The site on this HEPN domain-containing protein asks an antibody to bind a largely helical, polar surface. Acidic and basic side chains lie among amides, hydroxyls and a few hydrophobic groups, and any polar group that the binder buries needs a partner to replace the water it loses. Every structure and every shift in binding here comes from computation, not experiment.

Target sequence: MLKADHIRYWKETAESDWLAAHDLFRANRHLQCLFFAHLTIEKLSKAHWVQDNVDDHPPRTHNIIRLWTATQLVASADHENTAADLNRFQLEGRYPDYQQVVSQQATEQYTRSLLQEAESLRLWLLSKLP

Starting antibody Fv: VH: QVQLQESGPGLVKPSETLSLTCTVSGFSIGDYYWHWVRQAPGKGLEWLGVIYYDGRTKYNTPFTSRLTISVDTSKNQFSLKLSSVTAADTAVYYCARVDELGDVHWGQGTLVTVSS VL: EIVLTQSPDFQSVTPKEKVTITCRASQSRWHRQHWYQQKPDQSPKLLIKHATELDSGIPSRFSGSGSGTDFTLTINSLEAEDAATYYCQQGLYSGITFGQGTKLEIK

Predicted structure:
């Protein structure tokens, strides 16, 4: 598999997750919406990791900001804040008491705001990929 | 067990450079976010800046012309240099680590007095 | 720069009272706000992260609330050991600012 095929894989699966996030928002599933918004940005960040490194297999981390460490990306403070907030909605393997804390914060108002911020971050990441 | 320990001269003359080192144990300095914060006697906390695990730095605006934060990965240390100091720079200086979940570990703090 | 304004600057309180400290941010922070406790000659200690999340090992009499610009630290049934200065803080990785502090004394 060529490097370009890996980059395309991450971009395409990120697009699928982005559509799912919006479907979940319309269904008032705010916690799940933000989980998929996080996955979207994580996957685009992995595309950047593949672009900027000799290896085609990015680290298995779910931390967006950690993924940026080995890339040419220079994120603004606003994009870093967005990524930090999204990282809190990585729910895989988290205990139910943690999920309840973040679920209480995922109001419709907050979810709408963070989704708009994530769109700005998503577009910025896409603008620097082939 | 994470430990952060500040070290350096406790007395610095005006117009000279204040230089401090934070020695980190328990974690690689190539991970997390490494901060300097100070507190003048009887005053509140003041954030000075951060060095990221990839070596990028961000400084609080009043300090951008005088402050340098650097890392020495071979010694697992990060450092503060503040040039052209005055009595207003007399403070307890803290180093701190912040992780991606918002957990924070603070050093003990070290008093630096700027006096002739 | 995000300015944090705490209220009050100082409060003399009796044990077992409920204490409320407020913090207002100059711009919306959503949940990017944290609370610290500092006793004399000690390093700051994290109490509440992300506006409402109690840090590990912190007594349940402490709680945080708020989202956006207005945040509150509450101490239910104050204990003598809670005499300290309390700081509101915003940001996580960079651009960090602190409130001016609120000193609690036991009387």
């Amino acid at each position: 598999m060529l490097k370009a095929d890996h980059i395309r894989y991450w971009k395409e699966t990120a697009e699928s997750d982005w559509l799912a996030a919006h479907d979940l928002f319309r269904a008032n599933r705010h916690l799940q919406c933000l989980f998929f918004a996080h996955l979207t940005i994580e996957k685009l960040s992995k595309a950047h990791w593949v672009q900027d490194n000799v290896d085609d297999h990015p680290p298995r981390t779910h931390n967006i900001i950690r993924l940026w460490t080995a890339t040419q990306l220079v994120a603004s403070a606003d994009h870093e804040n967005t990524a930090a907030d999204l990282n809190r909605f990585q729910l895989e393997g988290r205990y139910p008491d943690y999920q309840q804390v973040v679920s209480q914060q995922a109001t419709e108002q907050y979810t709408r705001s963070l989704l708009q911020e994530a769109e700005s971050l998503r577009l910025w990441l896409l603008s620097k990929l082939p | 067990q994470v430990q952060l320990q500040e070290s350096g001269p406790g007395l610095v003359k005006p117009s000279e450079t204040l230089s401090l080192t934070c020695t980190v144990s328990g974690f690689s300095i190539g991970d997390y976010y490494w901060h300097w914060v100070r507190q003048a006697p009887g005053k509140g906390l003041e954030w000075l800046g951060v060095i990221y695990y990839d070596g990028r730095t961000k400084y609080n605006t009043p300090f951008t012309s005088r402050l340098t934060i650097s890392v020495d990965t071979s010694k697992n240390q990060f450092s503060l240099k503040l040039s052209s100091v005055t009595a207003a720079d007399t403070a307890v200086y803290y180093c701190a680590r912040v992780d991606e979940l918002g957990d924070v570990h603070w050093g003990q703090g070290t008093l630096v007095t700027v006096s002739s | 720069e995000i300015v944090l304004t705490q209220s009050p600057d100082f409060q003399s309180v009796t044990p077992k009272e409920k204490v409320t400290i407020t913090c207002r941010a100059s711009q919306s922070r959503w949940h990017r706000q944290h609370w610290y406790q500092q006793k004399p000659d000690q390093s700051p200690k994290l109490l509440i992260k992300h506006a409402t999340e109690l840090d590990s090992g912190i007594p349940s009499r402490f709680s945080g609330s708020g989202s956006g610009t207005d945040f509150t630290l509450t101490i239910n049934s104050l204990e003598a050991e809670d005499a300290a200065t309390y700081y509101c803080q915003q940001g996580l990785y960079s651009g960090i600012t602190f409130g001016q502090g609120t000193k609690l004394e036991i009387k």

Numbering runs sequentially along each chain. Binder residues are marked heavy or light, and all others belong to the target. Each candidate is built on the best design so far, the incumbent, and compared with it.

The first candidate, light R32N/T52S, scores far below the starting design. Light Arg32 in CDR-L1 originally forms salt bridges with Asp85 and Glu117, and light Thr52 in CDR-L2 hydrogen-bonds to Gln105. The candidate cannot be placed reliably, but the missing positive charge is a plausible cause.

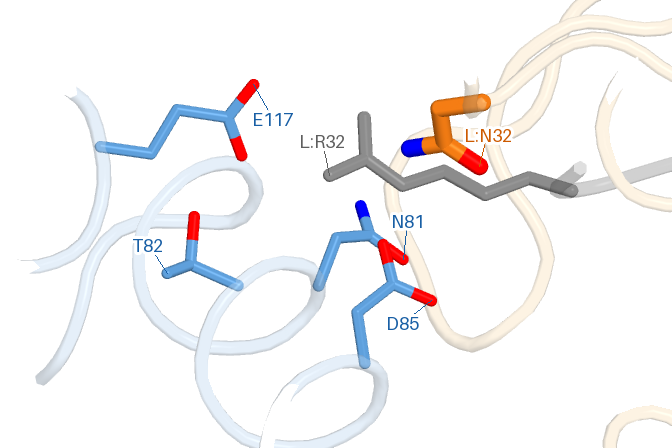
Light R32N is shown with the old side chain gray, the new one orange, and target Asn81, Asp85 and Glu117 blue. These views use one predicted model apiece and draw its polar contacts as dashes; the text goes by what most predictions agree on, which may be fewer bonds.

Heavy G30K with light R29K brings a large predicted loss. Heavy Gly30 in CDR-H1 has no stable contact, and light Arg29 only grazes Asn81. These contacts do not explain the result, and no dependable pose emerges.

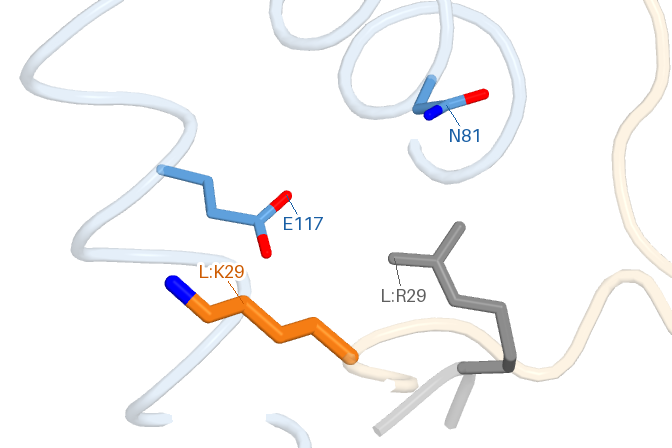
Light R29K is overlaid on the earlier pose near target Asn81 and Glu117.

With heavy G30Y and light R29Y/H31V/Y93V, predicted binding is much weaker. Neither new tyrosine engages the target. Light Val31 keeps Tyr110 but loses Gln105, while light Val93 in CDR-L3 leaves Ile65 and Ala84 for Glu80 and Asn81. The valines may cover less surface than the rings they replace.

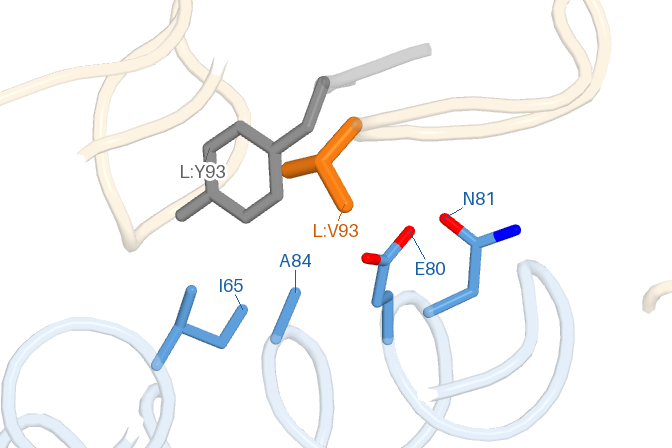
Light Y93V is shown with target Ile65, Glu80, Asn81 and Ala84.

Heavy K58R with light G95N scores above the starting design and becomes the incumbent. Heavy Arg58 in CDR-H2 retains the lysine's salt bridge to Glu80, adds a hydrogen bond to the Ala75 backbone and rests against Ala77. Light Asn95 only brushes Ala77, and light Tyr93 loses Ile65. Arginine's broad guanidinium group can serve several partners at once, which may explain the gain, although neither change is tested alone.

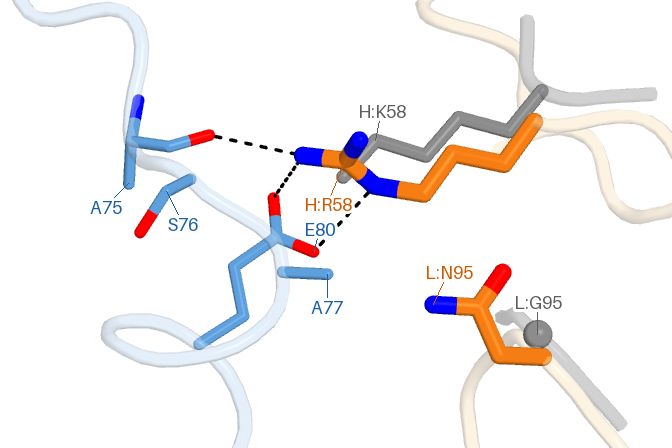
Heavy K58R and light G95N are shown beside target Ala75, Ala77 and Glu80.

Heavy Y53R/R56K/R58P with light R29M scores far below the new incumbent. The changes disturb much of CDR-H2: heavy Tyr53 lies against Arg66 and Thr69, and heavy Arg56 and Arg58 both pair with Glu80. The new pose is uncertain, but proline cannot form a salt bridge, and an arginine near Arg66 may be repelled.

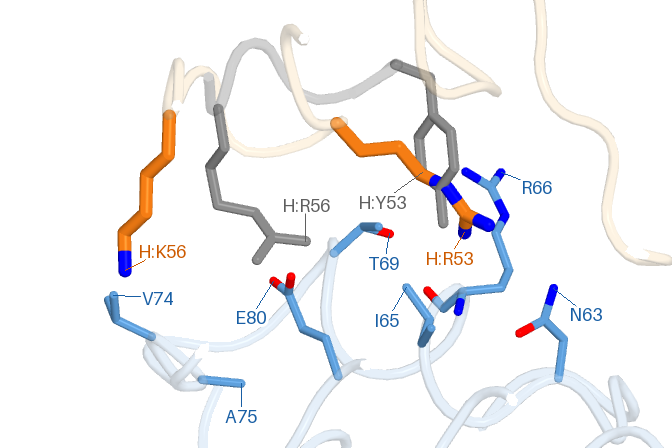
Heavy Y53R/R56K is overlaid on the earlier pose near target Arg66, Thr69 and Glu80.

Heavy D54E/E100S with light R32K/Y93E gives a large predicted loss. Heavy Glu54 gains a salt bridge to Arg66, but heavy Ser100 in CDR-H3 gives up the hydrogen bond to Asn63. Light Lys32 holds Asp85 while losing Asn81 and Glu117. Light Glu93 still meets Ala84, where its charge may sit poorly next to Asp85.

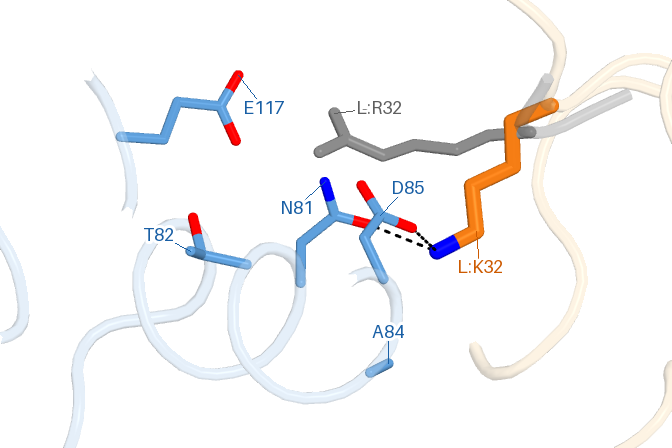
Light R32K is shown with target Asn81, Asp85 and Glu117.

For heavy Y33F with light W30L, predicted binding is weaker. Heavy Phe33 barely reaches Ile65, which the tyrosine packs against. Light Leu30 keeps Tyr110 and Ser113 but lacks the tryptophan's contact with Gln109 and its hydrogen bond to Ser113. A new salt bridge from light Glu53 to Arg88 apparently does not compensate.

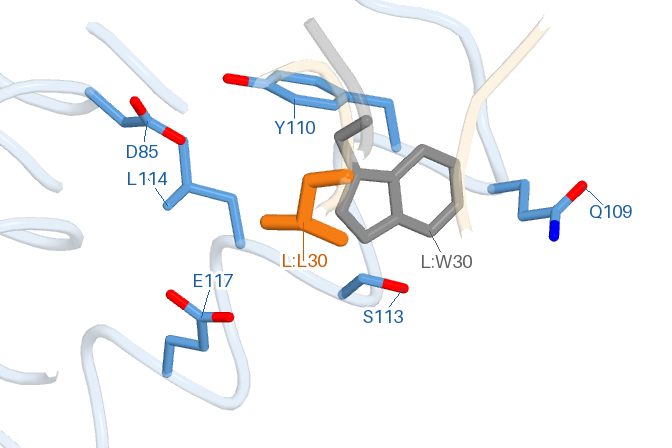
Light W30L is shown against target Gln109, Tyr110 and Ser113.

Heavy Y53F with light W30F/H31Y/R32S scores far below the incumbent. The pose shifts, with light Phe30 lying against Ser113 and Glu117 and light Tyr31 hydrogen-bonding to Gln109. Heavy Phe53 loses the bond to the Arg66 backbone, and light Ser32 makes neither of the arginine's salt bridges. Those polar losses probably outweigh the new contacts.

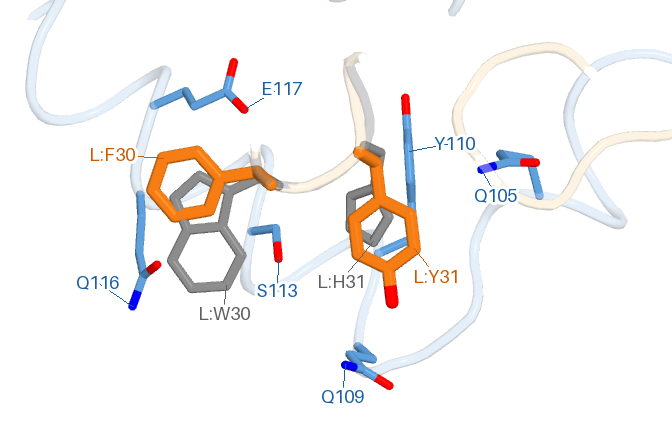
Light W30F/H31Y is shown near target Gln109, Tyr110, Ser113 and Glu117, with the old binder overlaid on the new pose.

Heavy G30A/R58K with light S94L/N95D yields a predicted loss. Heavy Ala30 stays off the target, and heavy Lys58 holds none of the arginine's contacts with Ala75, Ala77 and Glu80. Light Leu94 now leans on Glu80 and light Asp95 skims Ala77, seemingly a poor exchange for a salt bridge and a hydrogen bond.

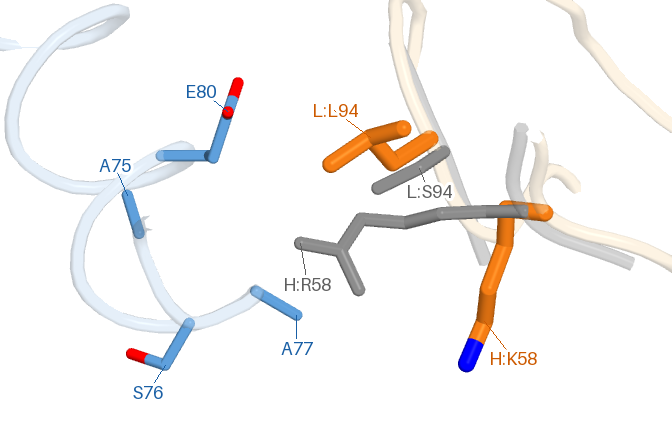
Heavy R58K and light S94L are shown with target Ala75, Ala77 and Glu80.

Pairing heavy R58K with light H50Q makes predicted binding much weaker. Heavy Lys58 only grazes its neighbours on the target, and heavy Arg56 also loses its bridge to Glu80. Light Gln50 stays against Arg88 but drops a backbone hydrogen bond with Gln105. The cost may be shared between both chains.

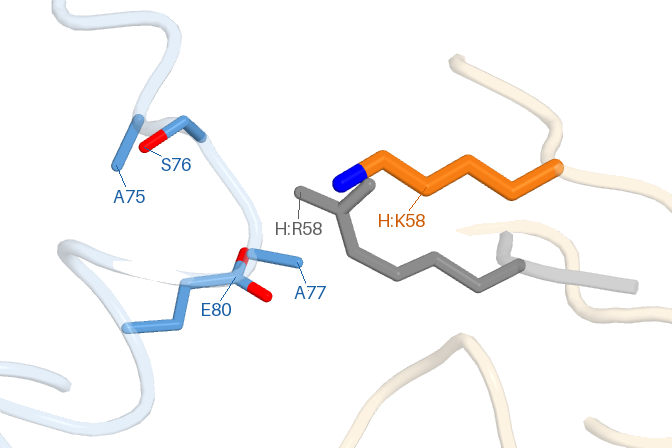
Heavy R58K is shown beside target Ala75, Ser76, Ala77 and Glu80.

Heavy R58K with light E53V/S94F/N95L produces a large predicted loss. Light Phe94 and Leu95 settle against Glu80 and Ala77 respectively, while light Val53 remains peripheral. Heavy Lys58 forms no salt bridge, and the shifted pose sheds packing at Ile65, Thr69 and Tyr110. Hydrophobic bulk in CDR-L3 does not appear to make up for this.

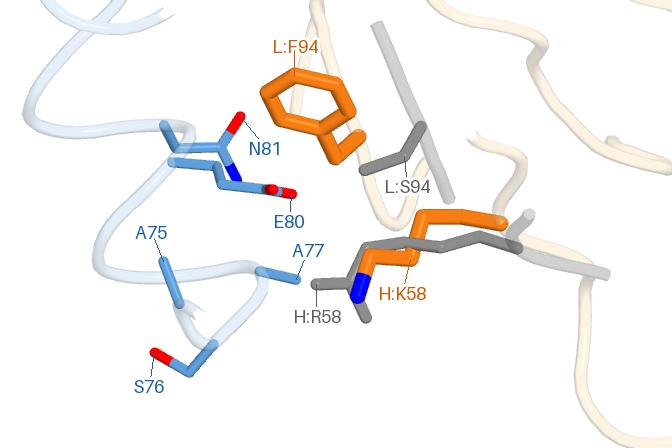
Heavy R58K and light S94F are shown with target Ala75, Ala77, Glu80 and Asn81.

Heavy Y53F/E100L scores far below the incumbent. Heavy Phe53 preserves the packing against Arg66 and Thr69 but not the hydrogen bond to the Arg66 backbone. Heavy Leu100 trades the glutamate's hydrogen bond to Asn63 for glancing contacts. Both changes remove a polar group, and either could be responsible.

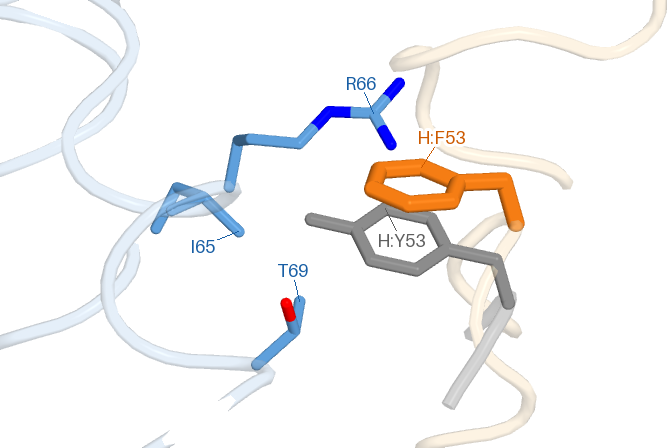
Heavy Y53F is shown with target Ile65, Arg66 and Thr69.

Light H31M/R32K/E53T/S94V gives a predicted gain, and all four changes pass into the incumbent. In a shifted pose, light Met31 lies across Gln109, Tyr110 and Ser113, while light Thr53 takes up Gln105. Light Lys32 leaves Asp85, keeps the bridge to Glu117 and hydrogen-bonds to Thr82. Light Val94 fits against Ala77 and Glu80 and makes a backbone hydrogen bond with Asn81. Since light R32K also appears in an earlier losing candidate, its value probably depends on the surrounding residues and the pose.

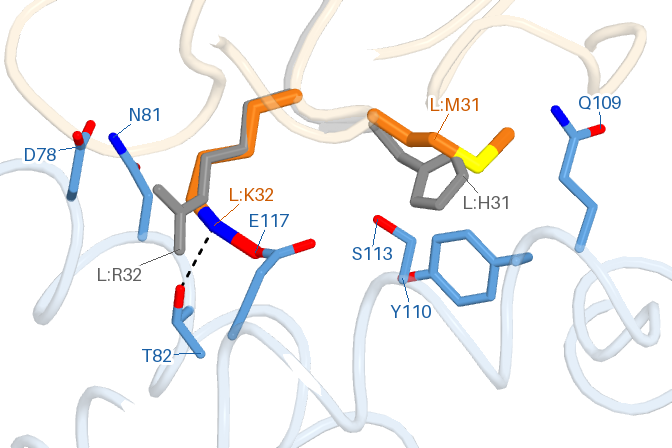
Light H31M/R32K is shown near target Thr82, Tyr110, Ser113 and Glu117, with the old binder overlaid on the new pose.

Heavy D54L with light K32R scores about level with the incumbent and is not kept. Heavy Leu54 loses the aspartate's hydrogen bond to Thr69, while light Arg32 preserves the links to Thr82 and Glu117. Unless the two effects cancel, either basic residue serves here and the Thr69 bond matters little.

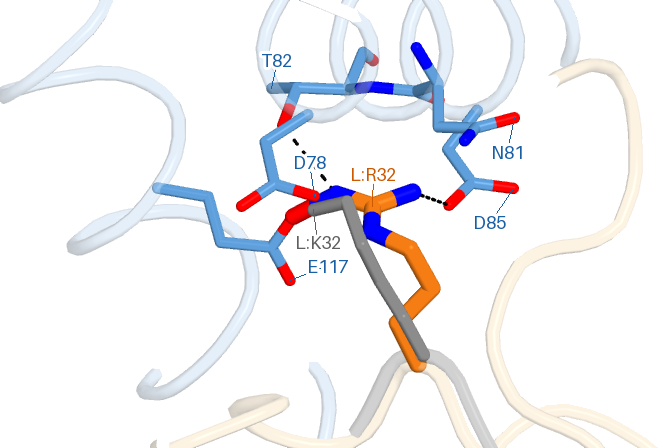
Light K32R is shown with target Asp78, Thr82, Asp85 and Glu117.

With heavy R58E and light V94Y, predicted binding is far weaker. No reliable pose results, but a carboxylate in place of heavy Arg58 would likely repel Glu80. Tyrosine may also be too bulky where light Val94 meets Ala77 and Glu80.

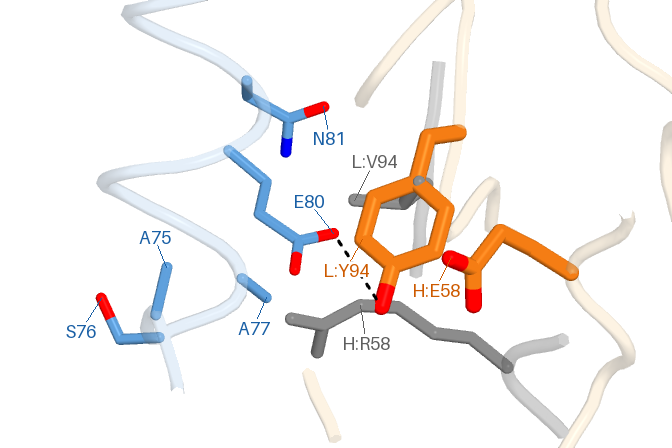
Light V94Y and heavy R58E are shown near target Ala75, Ala77, Glu80 and Asn81.

Heavy Y32I/D54N leaves predicted binding essentially unchanged, and the incumbent stands. Heavy position 32 has no lasting contact before or after, and heavy Asn54 merely brushes Thr69. This again suggests that the aspartate's hydrogen bond is dispensable.

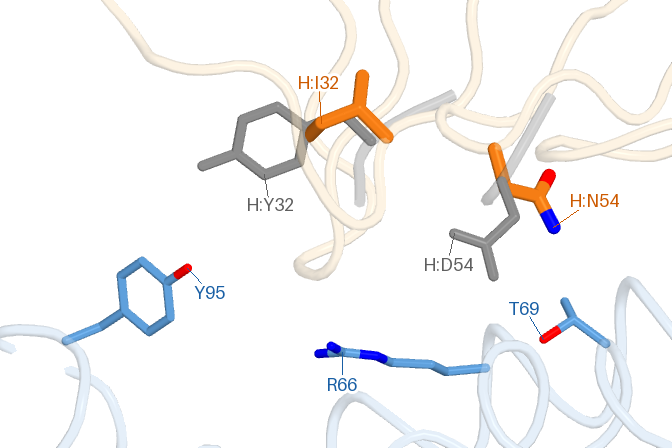
Heavy Y32I/D54N is shown with target Arg66, Thr69 and Tyr95.

The best design overall carries heavy K58R and light H31M/R32K/E53T/S94V/G95N. It scores far above the start, and its interface is modelled with confidence.

Final design: VH: QVQLQESGPGLVKPSETLSLTCTVSGFSIGDYYWHWVRQAPGKGLEWLGVIYYDGRTRYNTPFTSRLTISVDTSKNQFSLKLSSVTAADTAVYYCARVDELGDVHWGQGTLVTVSS VL: EIVLTQSPDFQSVTPKEKVTITCRASQSRWMKQHWYQQKPDQSPKLLIKHATTLDSGIPSRFSGSGSGTDFTLTINSLEAEDAATYYCQQGLYVNITFGQGTKLEIK

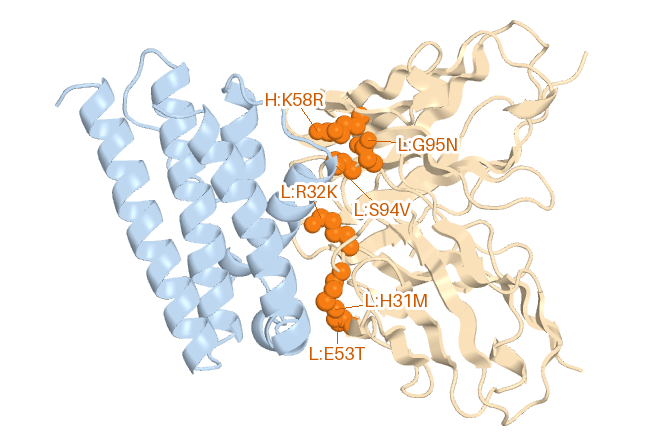
The whole final complex is shown with the target pale blue, the binder pale orange and the changed side chains as orange spheres.

The predictions favor positive charge facing the target's acidic residues. Heavy Arg56 and Arg58 both pair with Glu80, and heavy Arg58 also reaches the Ala75 backbone. Lysine or arginine at light 32 meets Glu117 and Thr82, and in the final pose light Arg29 pairs with Asp78. The charges reverse at Arg66, whose partner is heavy Asp31.

Around these pairs, the predictions favor close packing: light Trp30 and Met31 along the helix from Gln109 to Glu117, light Tyr93 over Asn81, Ala84 and Asp85, and a compact light Val94 against Ala77 and Glu80. Heavy Glu100 and Leu101 cover Leu91 and Tyr95. Heavy positions 32 and 54 appear tolerant.

Predicted losses accompany every replacement of heavy Arg58, even by lysine, every neutral residue tried at light 32, and every replacement of heavy Tyr53 or Glu100 or of light Arg29, Trp30 or Tyr93. Those changes always come with others, so their individual costs are inferred, but they are the ones to avoid first.